Designing a minibinder against a putative DNA repair protein from Finegoldia

The binder covers a patch formed by two helices and nearby loops of its target, a putative DNA repair protein from Finegoldia. Leucines and isoleucines make up much of this surface, bordered by positively charged arginine and lysine side chains.

Target sequence: MKLKELELVVRDTVIKYDGREKVIDNFLIESTKKQHNKPEAFEKLLFNYFSLFKDEKERLISILLDTKNKIIGIDLVSIGTLNSSLVHPRELFRKAILAGANSIIIAHNHPSNSTEPSSADIAMAKRLEKCGDILGIPLLDSLIIAFDSTPEKKGRLLSMRQNQDF

Starting binder, 89 residues: GRRKRRAFREVVRLYRIVRRKFQRGELTPADIRRYKREAIAIYRRTGDPRLLRYAERRAAEAPDDDPEAVIDFFINVVLALYPAIEAEN

Computed backbone of the complex, before any changes:
């Protein structure tokens, strides 16, 4: 892999995947201090995170929120083609519960320059919403990130809640 | 049918009590023993021996002095009954 995978350190919490521990930079730590009450509040975080990867793979993350919608953790749920049956709600929600989350948001990228949700994206959001309601950790939104094909790689974010996809 | 729906409601209620105590740091080993026994009793009342064996196996994997393992146990026993409820809706 040309780029190392990154674990985000949020409120001094390290989320491990692939056996690696990383601290990104101070702006991600500062993001945990503000309230994320609208989808647009996640743009800086998500554009910076998803722009780190050039392998043209889809990544799904879970963003763990406290009662004031401050970020308390970020979990890399999967890498590669997203399929609702490959996402394991038990593991996703176990991590959220153990971290003390009140709610979650999921986010994933499309390596294309389109934020249009696929049927698999919609099915995944609906499945995780149902599991979250049962386990008492609501899924507040599902966010899709894409970048245009220009050298500037301008980011776009679609909120599936605002788009009424679920 | 009816037995699994009742068991689902009962185990969700129990799970929510356990999660609340976990979040407050209030789960004692005695609590954990009691809540695991209650979950197994709920599963026994389903009348399904495969479900009962599943709950017993998961309970054995969650020591009485490990609150995080107990949360994992309860997530498992809640979600194992969910497909049956969804199929009847």
């Amino acid at each position: 892999m040309k780029l190392k995978e990154l674990e985000l350190v949020v409120r001094d919490t390290v989320i491990k995947y692939d056996g690696r521990e990383k601290v990104i930079d101070n702006f991600l730590i500062e993001s945990t201090k503000k309230q994320h009450n609208k989808p647009e509040a996640f743009e800086k975080l998500l554009f910076n995170y998803f722009s780190l990867f050039k392998d043209e793979k889809e990544r799904l993350i879970s963003i763990l929120l406290d009662t004031k919608n401050k970020i308390i953790g970020i979990d890399l749920v999967s890498i590669g083609t997203l399929n609702s049956s490959l996402v394991h709600p038990r593991e996703l929600f176990r991590k959220a519960i153990l971290a003390g989350a009140n709610s979650i948001i999921i986010a994933h990228n499309h390596p294309s320059n389109s934020t249009e949700p696929s049927s698999a994206d919609i099915a995944m959001a609906k499945r995780l919403e149902k599991c979250g309601d049962i386990l008492g950790i609501p899924l507040l939104d599902s966010l899709i990130i894409a970048f245009d094909s220009t050298p500037e790689k301008k980011g776009r974010l679609l909120s599936m809640r605002q788009n009424q996809d679920f | 049918g009816r037995r699994k729906r009742r068991a689902f409601r009962e185990v969700v209620r129990l799970y929510r009590i356990v999660r609340r105590k976990f979040q407050r740091g209030e789960l004692t080993p005695a609590d954990i023993r009691r809540y695991k026994r209650e979950a197994i009793a709920i599963y026994r009342r389903t009348g399904d021996p495969r479900l009962l064996r599943y709950a017993e196996r998961r309970a054995a994997e969650a020591p009485d002095d490990d609150p995080e393992a107990v949360i994992d146990f309860f997530i498992n026993v809640v979600l194992a009954l969910y497909p049956a409820i969804e199929a009847e809706n």

The binder's first and fourth helices lie against the target's nonpolar I97, L98, I134 and L135, and the fourth also reaches R90, R94 and K130. None of these binders has been made or assayed; all structures and outcomes are computed. Each round makes replacements in the template, the best design so far, and is compared with it.

1. What follows from F8W and E86Q in the starting binder? Prediction: The variant comes out behind. In the first helix, W8 rests against target I134 as F8 does. Position 86, in the fourth helix, has no lasting target contact with either side chain. The contacts do not explain the setback, and neither replacement is kept.

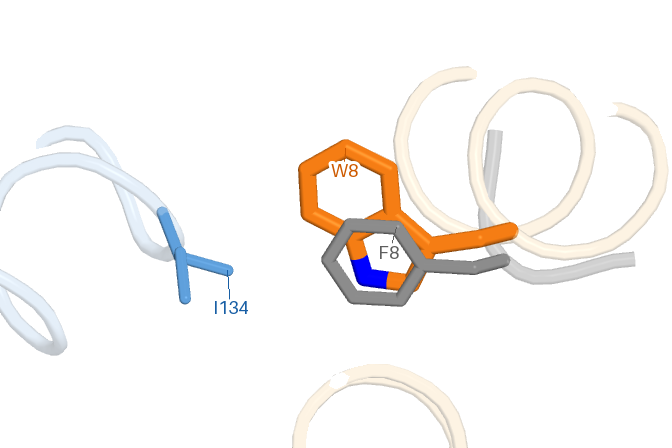
F8W beside target I134, with the old side chain gray, the new one orange and the target blue. These views use one predicted model apiece and draw its polar contacts as dashes; the description keeps to bonds found in a majority of the models.

2. How does the binder fare with F8M and N76Y? Prediction: It is about level with the template, which stays. M8 gives up the contact with target I134, while Y76 in the fourth helix lies against and hydrogen-bonds to target R90, which N76 only grazes. A loss and a gain may cancel, or both may matter little.

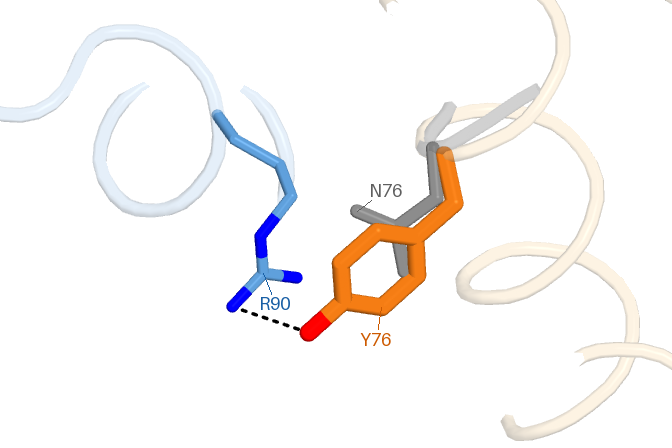
N76Y beside target R90.

3. What do Y15F and A80V do together? Prediction: They are predicted to impair binding and are dropped. In the first helix, F15 still meets target I97 and L135 but lacks the hydroxyl that bonds to the L135 backbone. Binder position 80 makes no steady contact before or after. The missing hydrogen bond is a possible cause, but this pair does not isolate it.

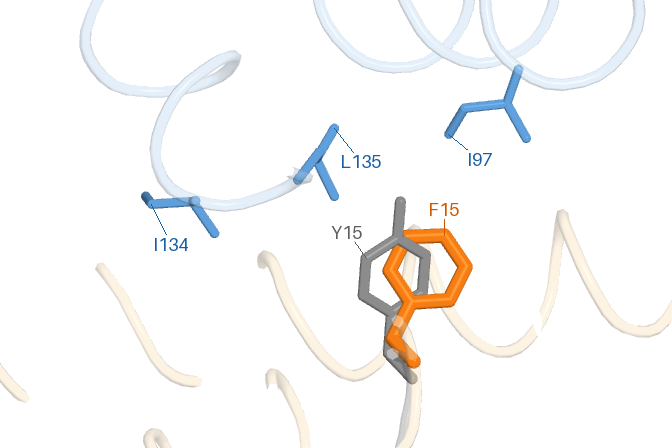
Y15F with target I97, I134 and L135.

4. Where do Y54F and Y82M leave the design? Prediction: It comes out ahead. In the fourth helix, M82 keeps the tyrosine's contacts with target K130 and I134 and adds C131, so a flexible nonpolar chain may fit better here. Position 54, in the third helix, has no steady contact either way. Elsewhere, binder R19 settles against target G136, and binder D72 gains a salt bridge to target R90. Neither replacement can be credited alone, and both enter the template.

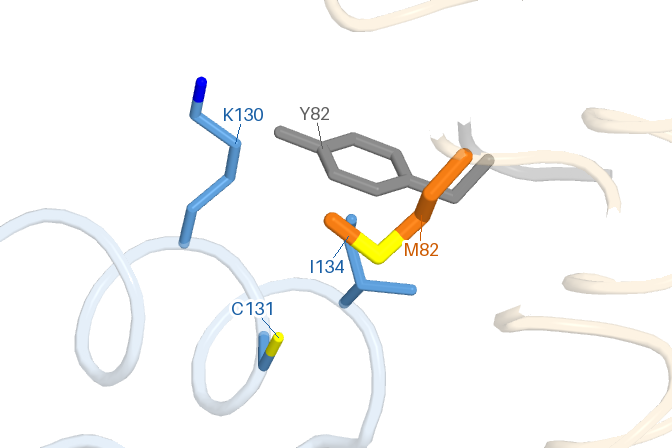
Y82M with target K130, C131 and I134.

5. What is the effect of F22K with N76Y? Prediction: The variant is far inferior by the score and is set aside. It has no reliable modelled position on the target, so its contacts are unknown. In the template, F22 of the first helix covers target L98. Since N76Y is tolerated in round 2, suspicion falls on placing a charged lysine against that nonpolar surface.

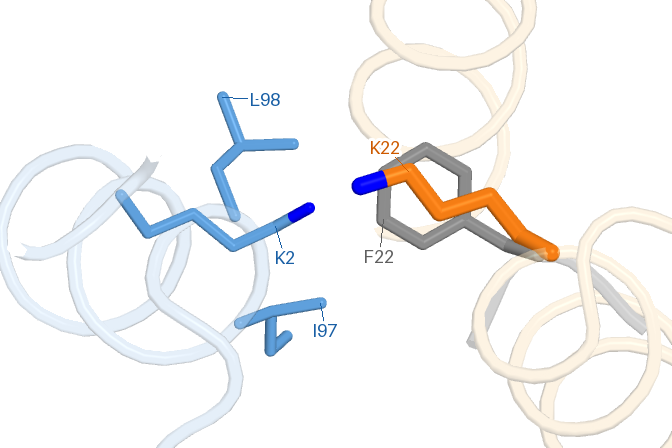
F22K, overlaid on the template's pose, with target K2, I97 and L98.

6. How do Y15N and N76P compare with the template? Prediction: They come out far behind. The short N15 only brushes target L135 and loses the backbone hydrogen bond. P76 grazes target R90 as asparagine does, but proline can distort a helix. Binder D72 loses its bridge to R90, binder R58 comes near that like charge, and binder R16 loses its bond to target I134. Either replacement could be responsible, and neither is kept.

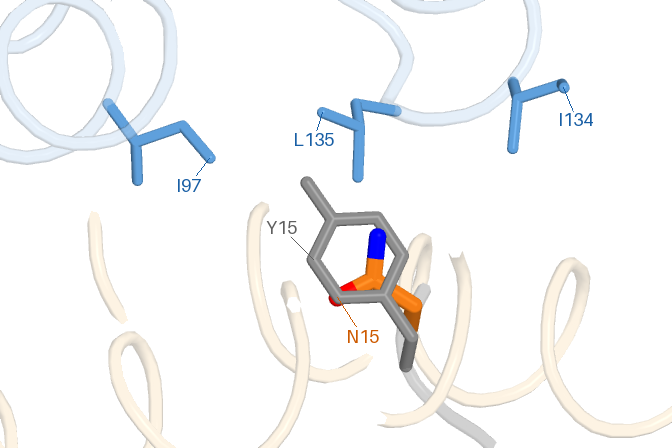
Y15N with target I97, I134 and L135.

7. What happens with Y15M and I75W? Prediction: The pair is predicted to impair binding greatly, so the template stands. I75, in the fourth helix, sits among target R90, R94, I97 and L135. W75 reaches target F93 and bonds to the R90 backbone but leaves R94 and I97, while M15 trades target L135 for I97. The binder shifts, gaining contacts along its first helix as its V78 and M82 part from target L135 and K130, respectively. Tryptophan may be too bulky, though Y15M could contribute.

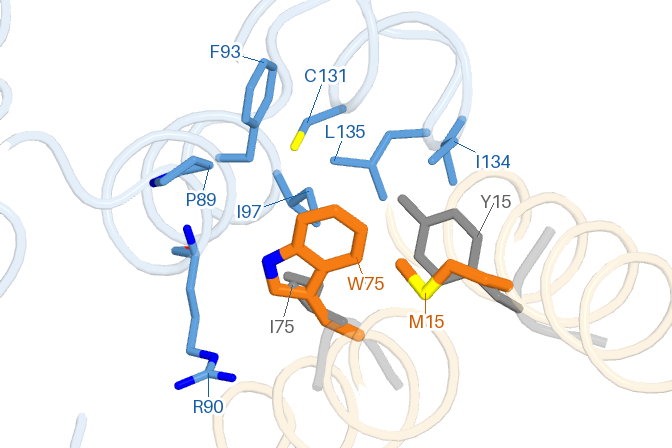
I75W and Y15M with target R90, F93, I97 and L135.

8. What comes of combining F8M and I71N? Prediction: The result is far inferior by the score and is discarded. No dependable bound arrangement emerges. In the template, F8 meets target I134, and I71 of the fourth helix meets target I97 and L98. With F8M tolerated in round 2, the likelier cause is polar asparagine facing those nonpolar side chains.

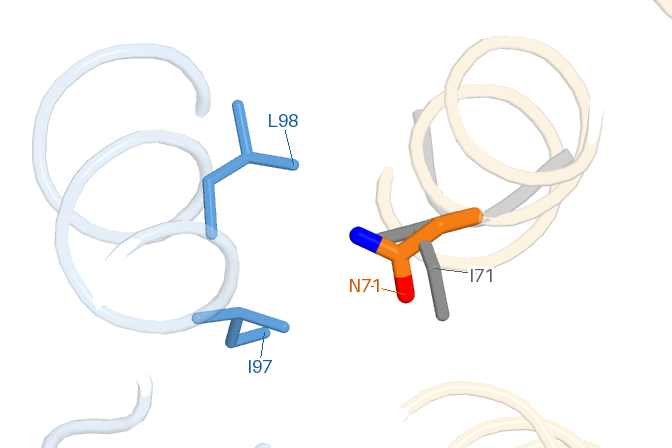
I71N with target I97 and L98.

9. How does the design respond to L79Q and E86Y? Prediction: It falls far behind, and the template is unchanged. The variant cannot be placed on the target with confidence. The template's L79, in the fourth helix, rests on target R90, whereas its E86 has no steady partner. This suggests, without proving, that losing the nonpolar leucine matters more.

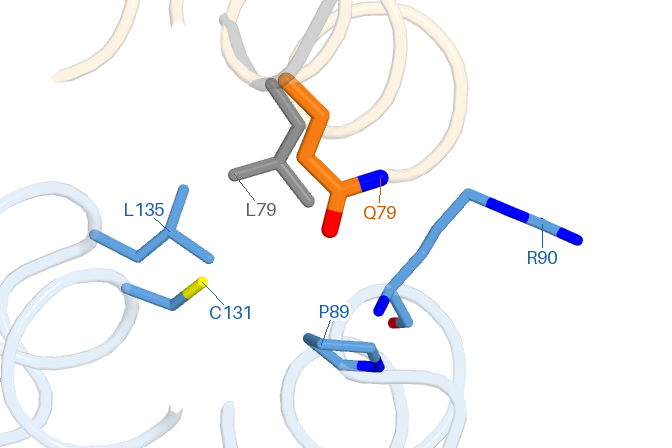
L79Q, overlaid on the template's pose, with target P89, R90, C131 and L135.

10. What do R16M and N76H bring? Prediction: Modelled binding is about unchanged, and neither is carried forward. R16, in the first helix, hydrogen-bonds to the backbone of target D133 and I134, while M16 only skims that region. H76 adds packing and a hydrogen bond with target R90. As in round 2, the changes may offset each other or simply be minor.

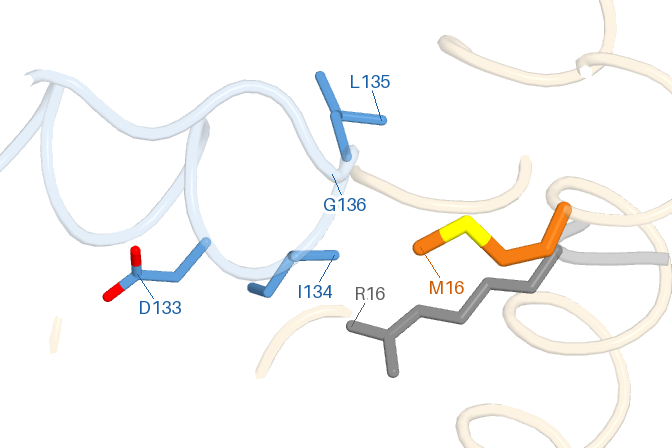
R16M with target D133, I134, L135 and G136.

11. How do I75Y and L79F perform? Prediction: They are far inferior by the score and are dropped. Y75 keeps the isoleucine's partners, adds target F93 and bonds to the backbone of P89 and R90. F79 extends from target R90 to P89. However, binder F22 and E68 both lose target L98, and binder R58 approaches the like charge of R90. The larger rings may gain local contacts at the expense of the wider fit.

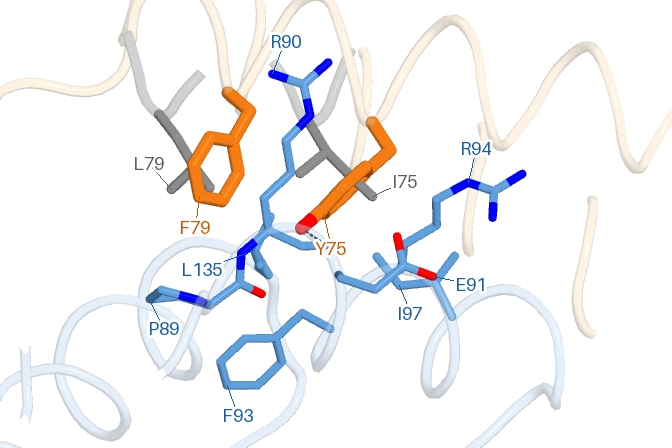
I75Y and L79F with target P89, R90, F93, R94, I97 and L135.

12. What results from R58E and N76G? Prediction: Together they are predicted to improve binding. In the third helix, R58 has no steady target contact, whereas E58 forms a salt bridge with target R90. G76, like N76, only grazes R90. Binder F22 gains target I97, although binder R16 loses its backbone bonds and I71 leaves target L98. Charge pairing is a plausible explanation, but the glycine's share is unknown. Both replacements join the template.

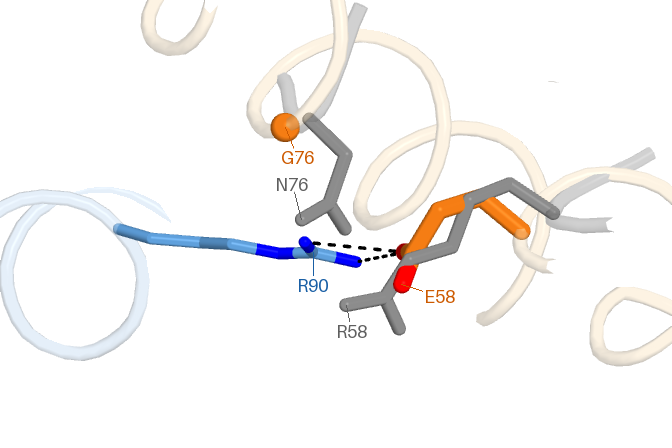
N76G and R58E with target R90.

13. Where does the binder stand with F54K and E86G? Prediction: It is about equal by the score, so the template stays. K54 loses a glancing contact with target R90, and G86 removes the salt bridge that E86 now makes with target K130. Binder I85 picks up target R127. The bridge appears dispensable, or its loss is compensated.

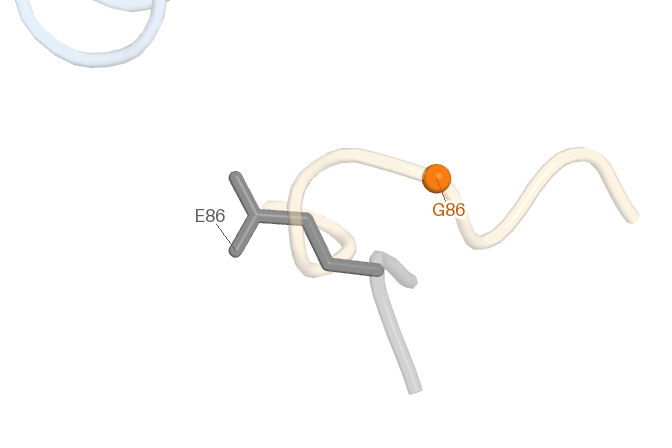
E86G, with the template overlaid on the variant's pose and no target residue near enough to draw.

14. What is the outcome of Y15F with L79V? Prediction: The pair comes out behind and is not kept. In this template, L79 nestles among target P89, R90, C131 and L135, and the shorter V79 holds none of them steadily. F15 again keeps its packing without the hydrogen bond, and target I97 passes from binder F22 to I71. Lost reach at position 79 is a likely contributor.

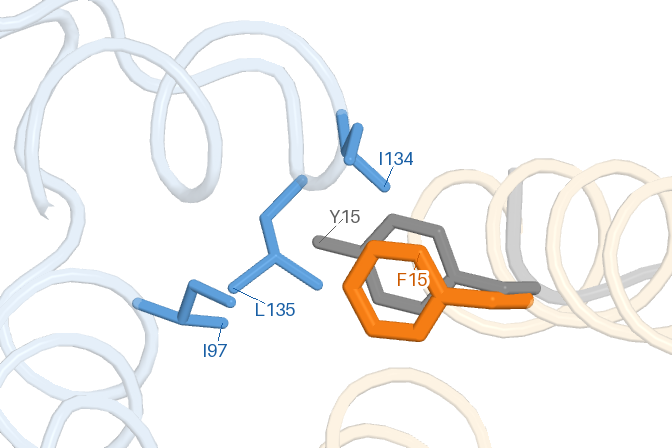
Y15F with target I97, I134 and L135.

15. And what of Y15F with R16K? Prediction: The variant roughly ties with the template, which is retained. F15 stays against target I97 and L135 without the backbone bond, and K16 loses the arginine's faint contact with target I134. Binder I71 gains target I97 and L98 as binder F22 leaves I97. The hydroxyl thus seems not always necessary, and the setbacks in rounds 3 and 14 may owe more to A80V and L79V.

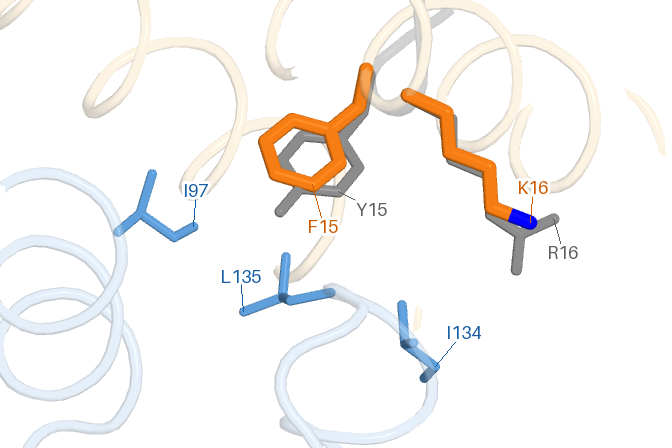
Y15F and R16K with target I97, I134 and L135.

The best design overall is the template from round 12, carrying Y54F, R58E, N76G and Y82M. It comes out ahead of the starting binder in the prediction, and its interface is modelled with confidence.

Final sequence: GRRKRRAFREVVRLYRIVRRKFQRGELTPADIRRYKREAIAIYRRTGDPRLLRFAEREAAEAPDDDPEAVIDFFIGVVLALMPAIEAEN

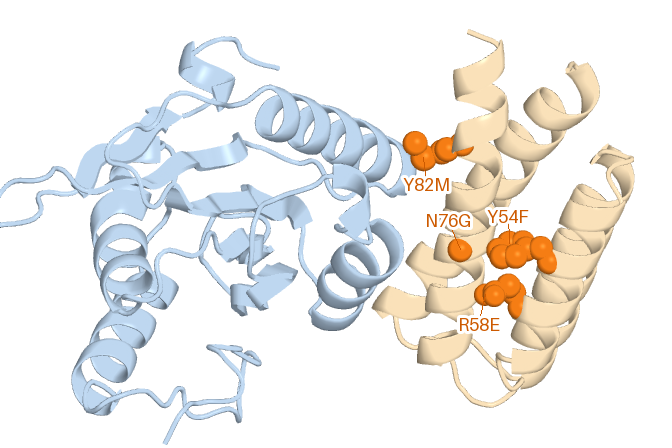
The whole final complex, with the target pale blue, the binder pale orange and side chains that differ from the start as orange spheres.

Against this target, the predictions favor a closely fitted nonpolar core. Binder I75 and L79 fill the space between target R90 and L135, with V78 alongside. An aromatic ring at binder position 15 covers target I97 and L135, and nonpolar side chains at 22 and 71 suit the surface around target I97 and L98. Binder F8 and M82 cover target I134, while binder R19 bonds to the backbone of target L135 and G136. Acidic side chains at binder positions 58 and 72 complement target R90. Binder positions 16, 54 and 76 appear more tolerant.

Because the replacements come in pairs, the cautions are inferences. The predictions favor avoiding polar or charged side chains at binder positions 22, 71 and 79, large rings at 75, a shorter chain at 79, loss of the ring at 15, and proline within the fourth helix.